Student: What is the target, and where does the binder sit?

Tutor: It is the transcription factor TFIIB from Cannabaceae, possibly just one domain. The site spans helices and loops, mixing hydrophobic and charged side chains.

Student: Here is the target sequence: MNNRAVKAAQEAFWNAKMLHIGTESYMAAIIYIITQLSDDKKPLKDISVATGVAEETIIDSYRRLYPFVSRIIPKWYSKEEDLKNLRCPRSRAKTEAGIYRSF

And the starting design, a 76-residue minibinder: MIRYVLRLLRRPDKLSPSQQEIVFALAAIAIAFNYEDDPEVRRAFEEQEAEFRRGNQEEALRNVEKLFEKLAEEEQ

Folding the sequences together gives this model.
């Protein structure tokens, strides 16, 4: 992760804390999102191994964070249109079932 | 957060260079959250950040582990 991504993650963690979101799984999901918005995209496995959080737990946390990403990710790091283009590795389950709530 | 990151720094398994970057980022975040007002701790970490970016990733992580061990003892 470059220095820019590290600083964005620091602010994102602070923003999540202000929303009372602070578990290790949400921290891992935030790092994953930050890297997916960068030129140095980290695979889900690397996030999982590094943070000690299971891949499926990271995905579940990402899905729960998705409605709040515009409030968590710093505006200087990513534009709103780029946030809308984020994809979860297992997001196909949400395409037909808009009411899918396995979060 | 200091103890969580210390646990990640102590793992016996070798991390890939990509995974080392993520652990180092977690350490940077932990320092920023818990020691923003401690210039000696910040300078000690920044020295290892410079070494990490210079390519001495494993040495920098070992030194960061030692720093976090000291910080974790002080939190008791």
């Amino acid at each position: 992760m470059n220095n820019r991504a590290v600083k964005a993650a620091q602010e994102a963690f602070w923003n999540a804390k202000m929303l009372h979101i602070g578990t290790e799984s949400y921290m891992a999901a935030i790092i994953y999102i930050i890297t997916q918005l960068s030129d140095d995209k980290k695979p889900l496995k690397d996030i999982s191994v590094a943070t000690g959080v299971a891949e499926e737990t990271i995905i579940d946390s990402y899905r729960r964070l998705y409605p709040f990403v515009s409030r968590i990710i710093p505006k200087w790091y990513s534009k709103e249109e780029d946030l809308k283009n984020l994809r979860c590795p297992r997001s196909r389950a949400k395409t037909e079932a808009g009411i899918y709530r396995s979060f | 957060m200091i103890r969580y990151v210390l646990r990640l720094l102590r793992r016996p398994d070798k991390l890939s260079p990509s995974q080392q970057e993520i652990v180092f980022a977690l350490a940077a975040i932990a320092i920023a959250f818990n020691y923003e007002d401690d210039p000696e701790v910040r300078r000690a970490f920044e020295e290892q950040e410079a070494e990490f970016r210079r390519g001495n990733q494993e040495e920098a992580l070992r030194n960061v582990e030692k720093l976090f061990e000291k910080l974790a003892e002080e939190e008791q």

How are changes judged?

Tutor: Each step is compared with the parent, the best design so far. All structures and binding outcomes are computed predictions, not laboratory measurements.

Student: What does F33D do, in the binder's second helix?

Tutor: It is predicted to bind more tightly and becomes the parent. The phenylalanine lies against target F13 and W14. Aspartate gives up W14, keeps F13 and forms a salt bridge with target K17, so charge pairing probably suits this spot better than an aromatic ring.

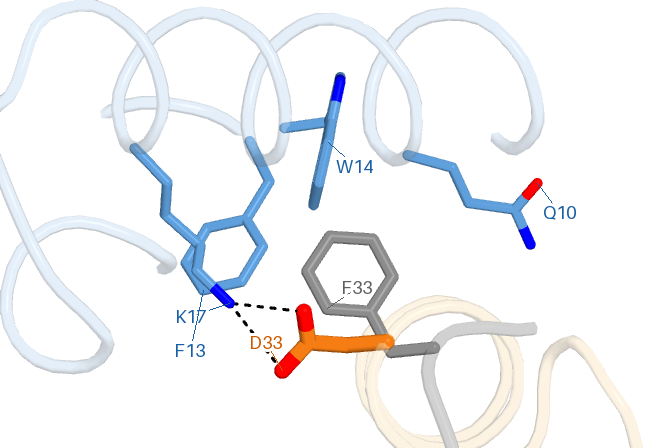
F33D beside target Q10, F13, W14 and K17, with the old side chain gray, the new one orange and target residues blue. These views use one predicted model apiece and draw its polar contacts as dashes; the description keeps to bonds found in a majority of the models.

Student: And R42Q, in the third helix?

Tutor: Predicted affinity is about the same, so the parent stays. Neither side chain makes lasting contact with the target.

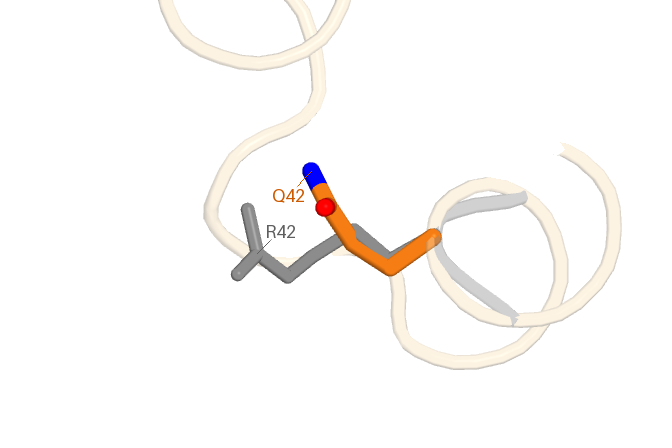
R42Q, with no target residue close enough to draw.

Student: What about I22F, L26A, A32E and R53I together?

Tutor: Predicted binding is far weaker. In the parent, binder I22 and L26 cover a hydrophobic patch including target M27, I31, I47 and A50, while binder A32 meets target Q10 and R53 meets the target's N-terminus. The variant cannot be placed reliably. Disrupted packing is plausible, but no single change can be blamed.

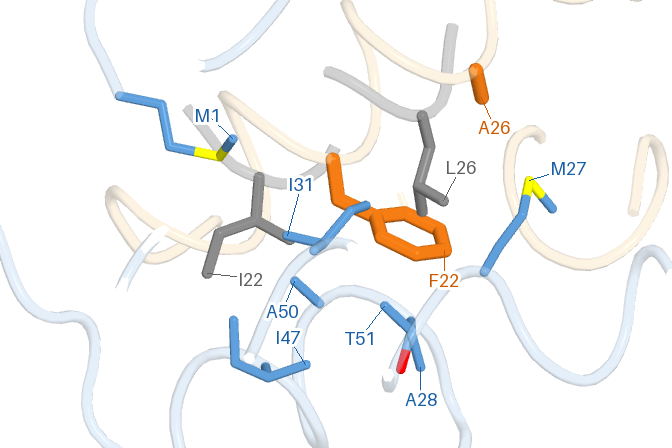
I22F and L26A laid onto the parent's pose, near target M27, I31, I47 and A50.

Student: How do Y4R, L8M, Q19G and I22L fare?

Tutor: Predicted affinity decreases sharply. In the first helix, arginine touches target E24 but loses the tyrosine's contact with M27 and hydrogen bond to the T51 backbone. Glycine loses the glutamine's hydrogen bond to target D46. Binder M8 and L22 keep much of the old packing, so the lost bonds may matter, though this step doesn't isolate them.

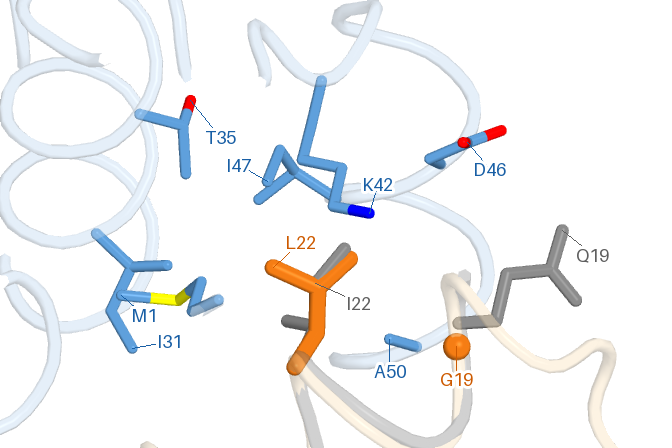
I22L and Q19G near target K42, D46, I47 and A50.

Student: And I22L with L15A, S16A and E49G?

Tutor: This set is expected to hurt badly, and it yields no dependable bound structure. In the parent, binder loop residues L15 and S16 and third-helix E49 only graze the target. Suspicion falls on I22L, shared with the previous step, but neither step tests it alone.

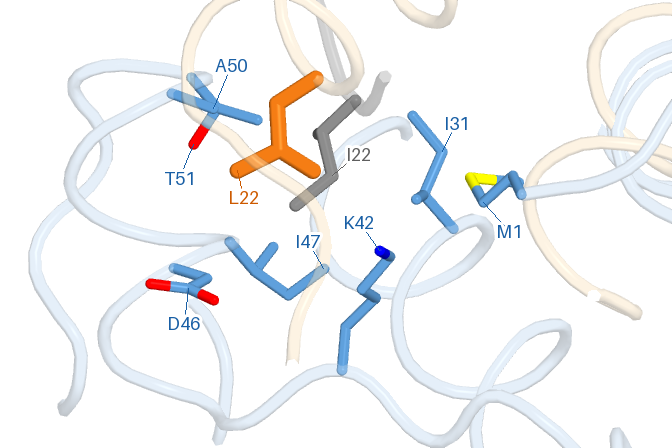
I22L laid onto the parent's pose, near target K42, D46, I47 and A50.

Student: What does R53Q do by itself?

Tutor: Predicted binding is essentially unchanged, and the change isn't kept. Glutamine still touches target N3 but loses arginine's contact with N2 and hydrogen bond to the target's M1 backbone, suggesting these are dispensable.

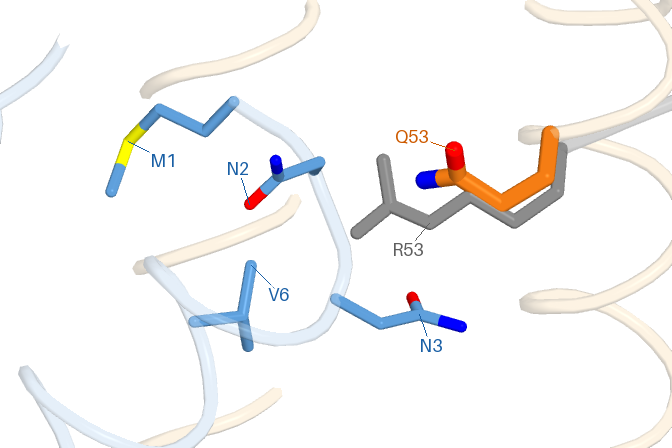
R53Q beside target M1, N2, N3 and V6.

Student: What about A25Q, in the second helix?

Tutor: It is predicted to bind more weakly. Alanine touches target M1; glutamine also reaches V6, A9 and I31 and hydrogen-bonds to the V6 backbone. The added contacts don't explain the loss, though burying a polar amide among hydrophobic groups may be costly.

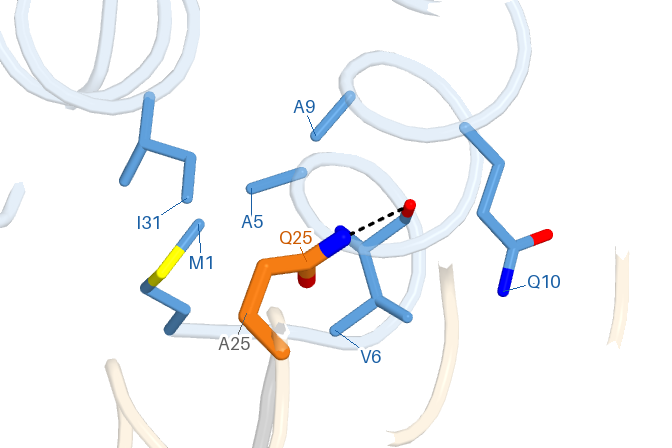
A25Q among target M1, V6, A9 and I31.

Student: And I22Y alone?

Tutor: Predicted affinity decreases greatly. Isoleucine fits against target K42, D46, I47 and A50. Tyrosine additionally reaches M1, I31 and T35, but binder S18 loses its hydrogen bonds to target K42 and D46. The larger ring may disturb that neighboring polar network.

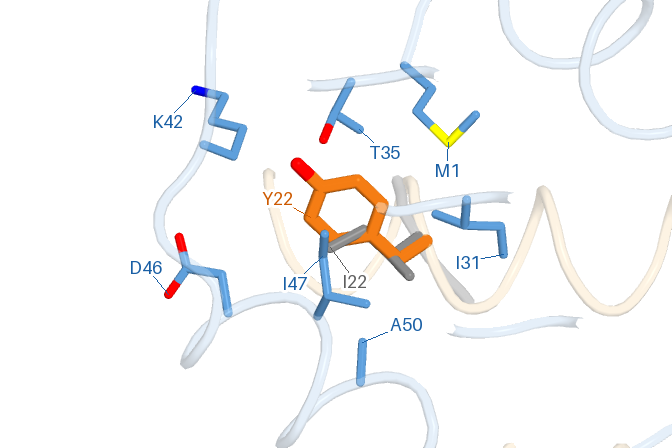
I22Y among target I31, T35, K42, D46 and I47.

Student: What happens with M1Y, at the binder's N-terminus?

Tutor: Predicted binding is much weaker. Tyrosine touches target F13 and M27, as methionine does, but binder Y4 and L26 lose M27, and the binder's A28 backbone loses its hydrogen bond to target Q10. A rigid ring perhaps unsettles packing that flexible methionine allows.

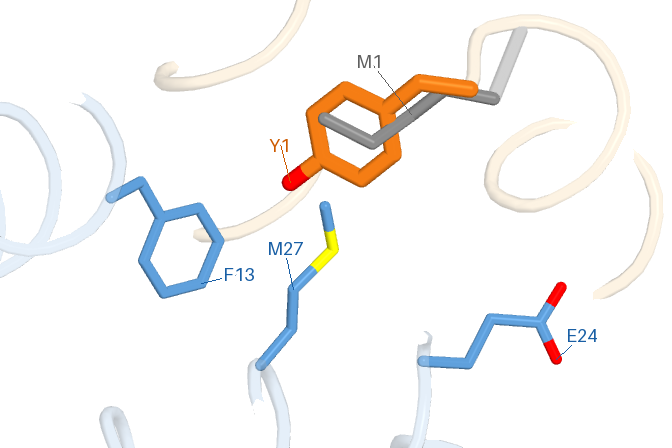
Binder M1Y beside target F13, E24 and M27.

Student: How about I22N?

Tutor: It is expected to hurt severely. No reliable placement emerges, so the new contacts are unknown. A shorter, polar asparagine presumably cannot replace isoleucine's hydrophobic fit against target I47 and A50.

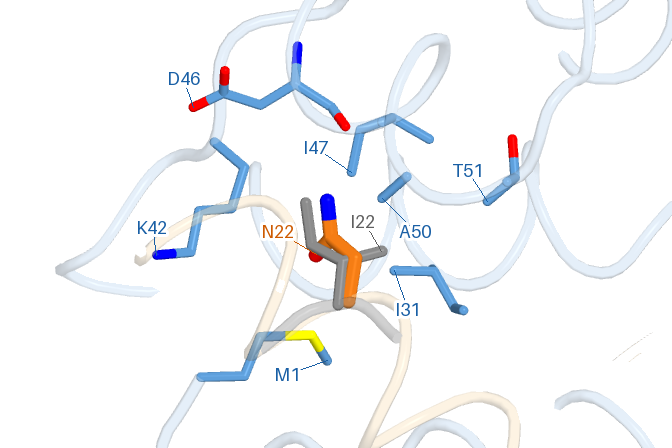
I22N laid onto the parent's pose, near target K42, D46, I47 and A50.

Student: And V23I, next door?

Tutor: Predicted affinity holds steady, so valine stays. Both residues rest against target A50, and the extra carbon finds no new partner.

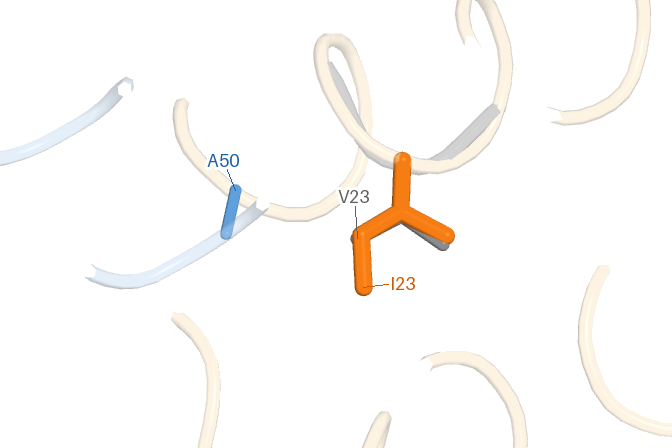
V23I beside target A50.

Student: What comes of L15Y, S18F, A32L and R53Q?

Tutor: The variant is predicted to bind far more weakly. Phenylalanine replaces serine's hydrogen bonds to target K42 and D46 with packing, and binder E21 and I22 lose their salt bridge and contact, respectively, with K42. Binder Y15 stays peripheral, L32 still meets target Q10, and R53Q alone is neutral. That makes S18F the likeliest cause, though unproven.

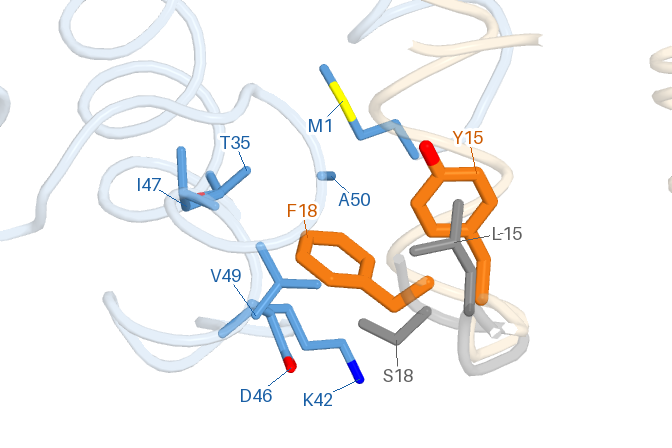
S18F and L15Y near target T35, K42, D46 and V49.

Student: What about E21L, in the second helix?

Tutor: Predicted binding is weaker. Glutamate pairs with target K42 and hydrogen-bonds to the target's M1 backbone, whereas leucine only brushes them. Those bonds apparently outweigh any repulsion from nearby target D40.

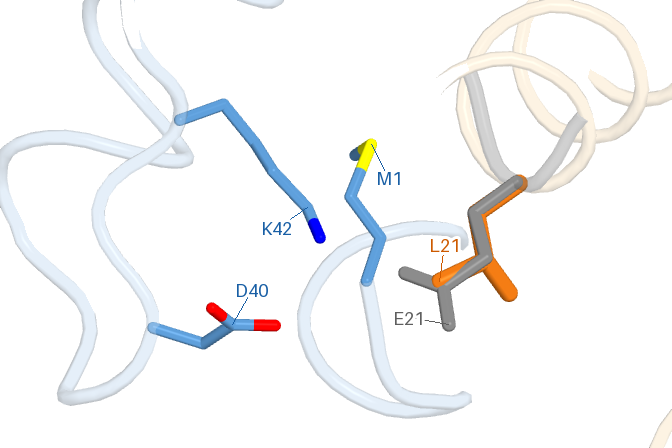
E21L beside target M1, D40 and K42.

Student: And L8M, D13E, E49M and R53Q together?

Tutor: Predicted affinity increases, and all four changes enter the new parent. Locally, little differs: binder M8 keeps target T51, loop residue E13 has no stable partner, M49 skims the surface as glutamate does, and Q53 keeps target N2 and N3 without arginine's hydrogen bond. Elsewhere, the binder's M1 backbone bonds to target E24, and binder E21 and A28 settle against target M1 and Q10, respectively. A subtle repositioning may help, but no one change earns the credit.

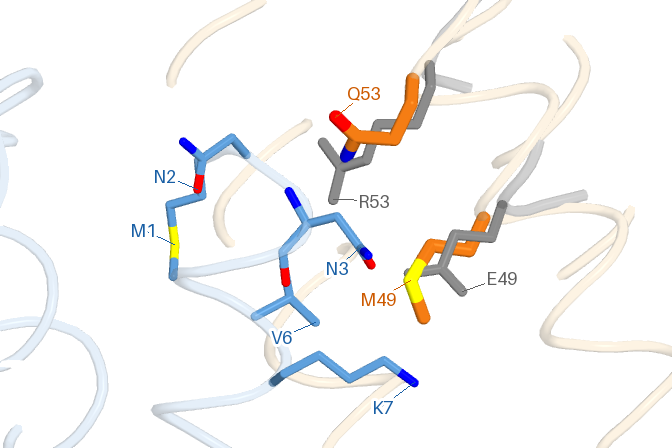
R53Q and E49M near target N2, N3, V6 and K7.

Student: What does A50E do in the binder's third helix?

Tutor: It makes no appreciable difference to predicted binding and isn't kept. Neither alanine nor glutamate consistently reaches the target.

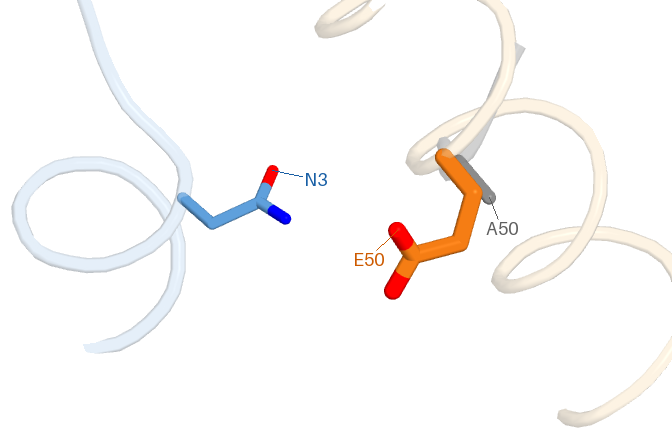
Binder A50E near target N3.

Student: And M49L?

Tutor: Predicted affinity stays level, so the parent remains. Leucine meets target V6 more closely than methionine does, while binder Q53 trades its contact with target N3 for a hydrogen bond to the target's M1 backbone. These shifts may cancel or simply matter little.

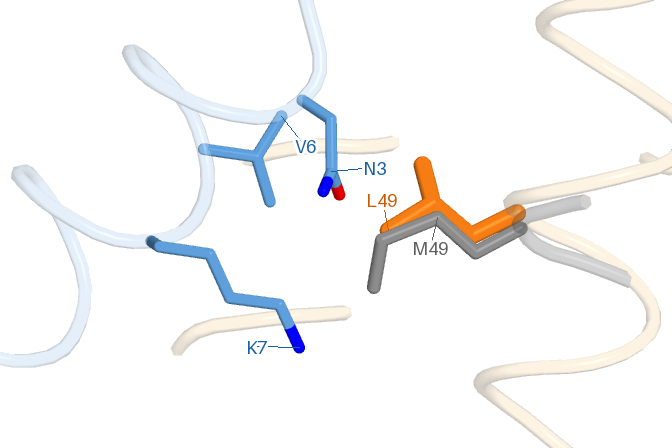
M49L beside target N3, V6 and K7.

Student: Which design is best overall?

Tutor: The one carrying F33D plus L8M, D13E, E49M and R53Q. It is predicted to bind more tightly than the start, with a confidently modelled interface.

Its sequence is: MIRYVLRMLRRPEKLSPSQQEIVFALAAIAIADNYEDDPEVRRAFEEQMAEFQRGNQEEALRNVEKLFEKLAEEEQ

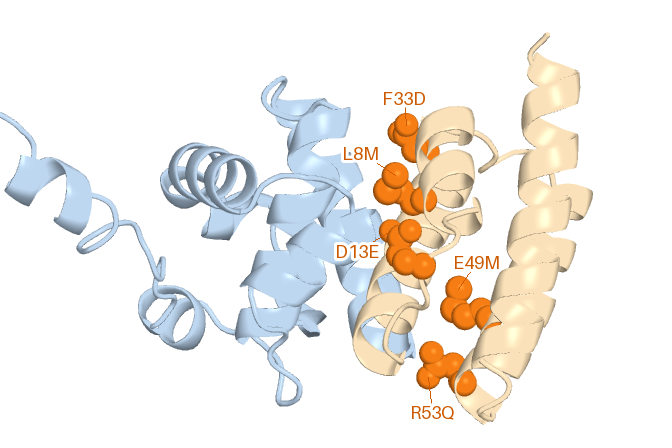
The final complex, with the target pale blue, the binder pale orange and side chains that differ from the start as orange spheres.

Student: So what does this target want from a binder?

Tutor: The predictions favor a second helix with a closely fitted hydrophobic face: binder I22 against target I47 and A50, L26 and I29 against target M27 and I31, and a small alanine at 25. Binder M1 and Y4 extend the cover over target M27, with methionine preferred to tyrosine at position 1.

Around that face, they favor matched polar groups: binder S18 and Q19 hydrogen-bonding to target D46, and acidic E21 and D33 pairing with target K42 and K17. The final model also has binder R11 bonding to the target's V49 and A50 backbone and binder E46 pairing with target K7, though no step tests either.

They argue against tyrosine or asparagine at 22, glutamine at 25, leucine at 21 and, less certainly, removing the hydrogen bonds at 18 and 19. The single changes at binder positions 23, 42, 49, 50 and 53 make little difference, and extra contacts alone do not ensure stronger predicted binding.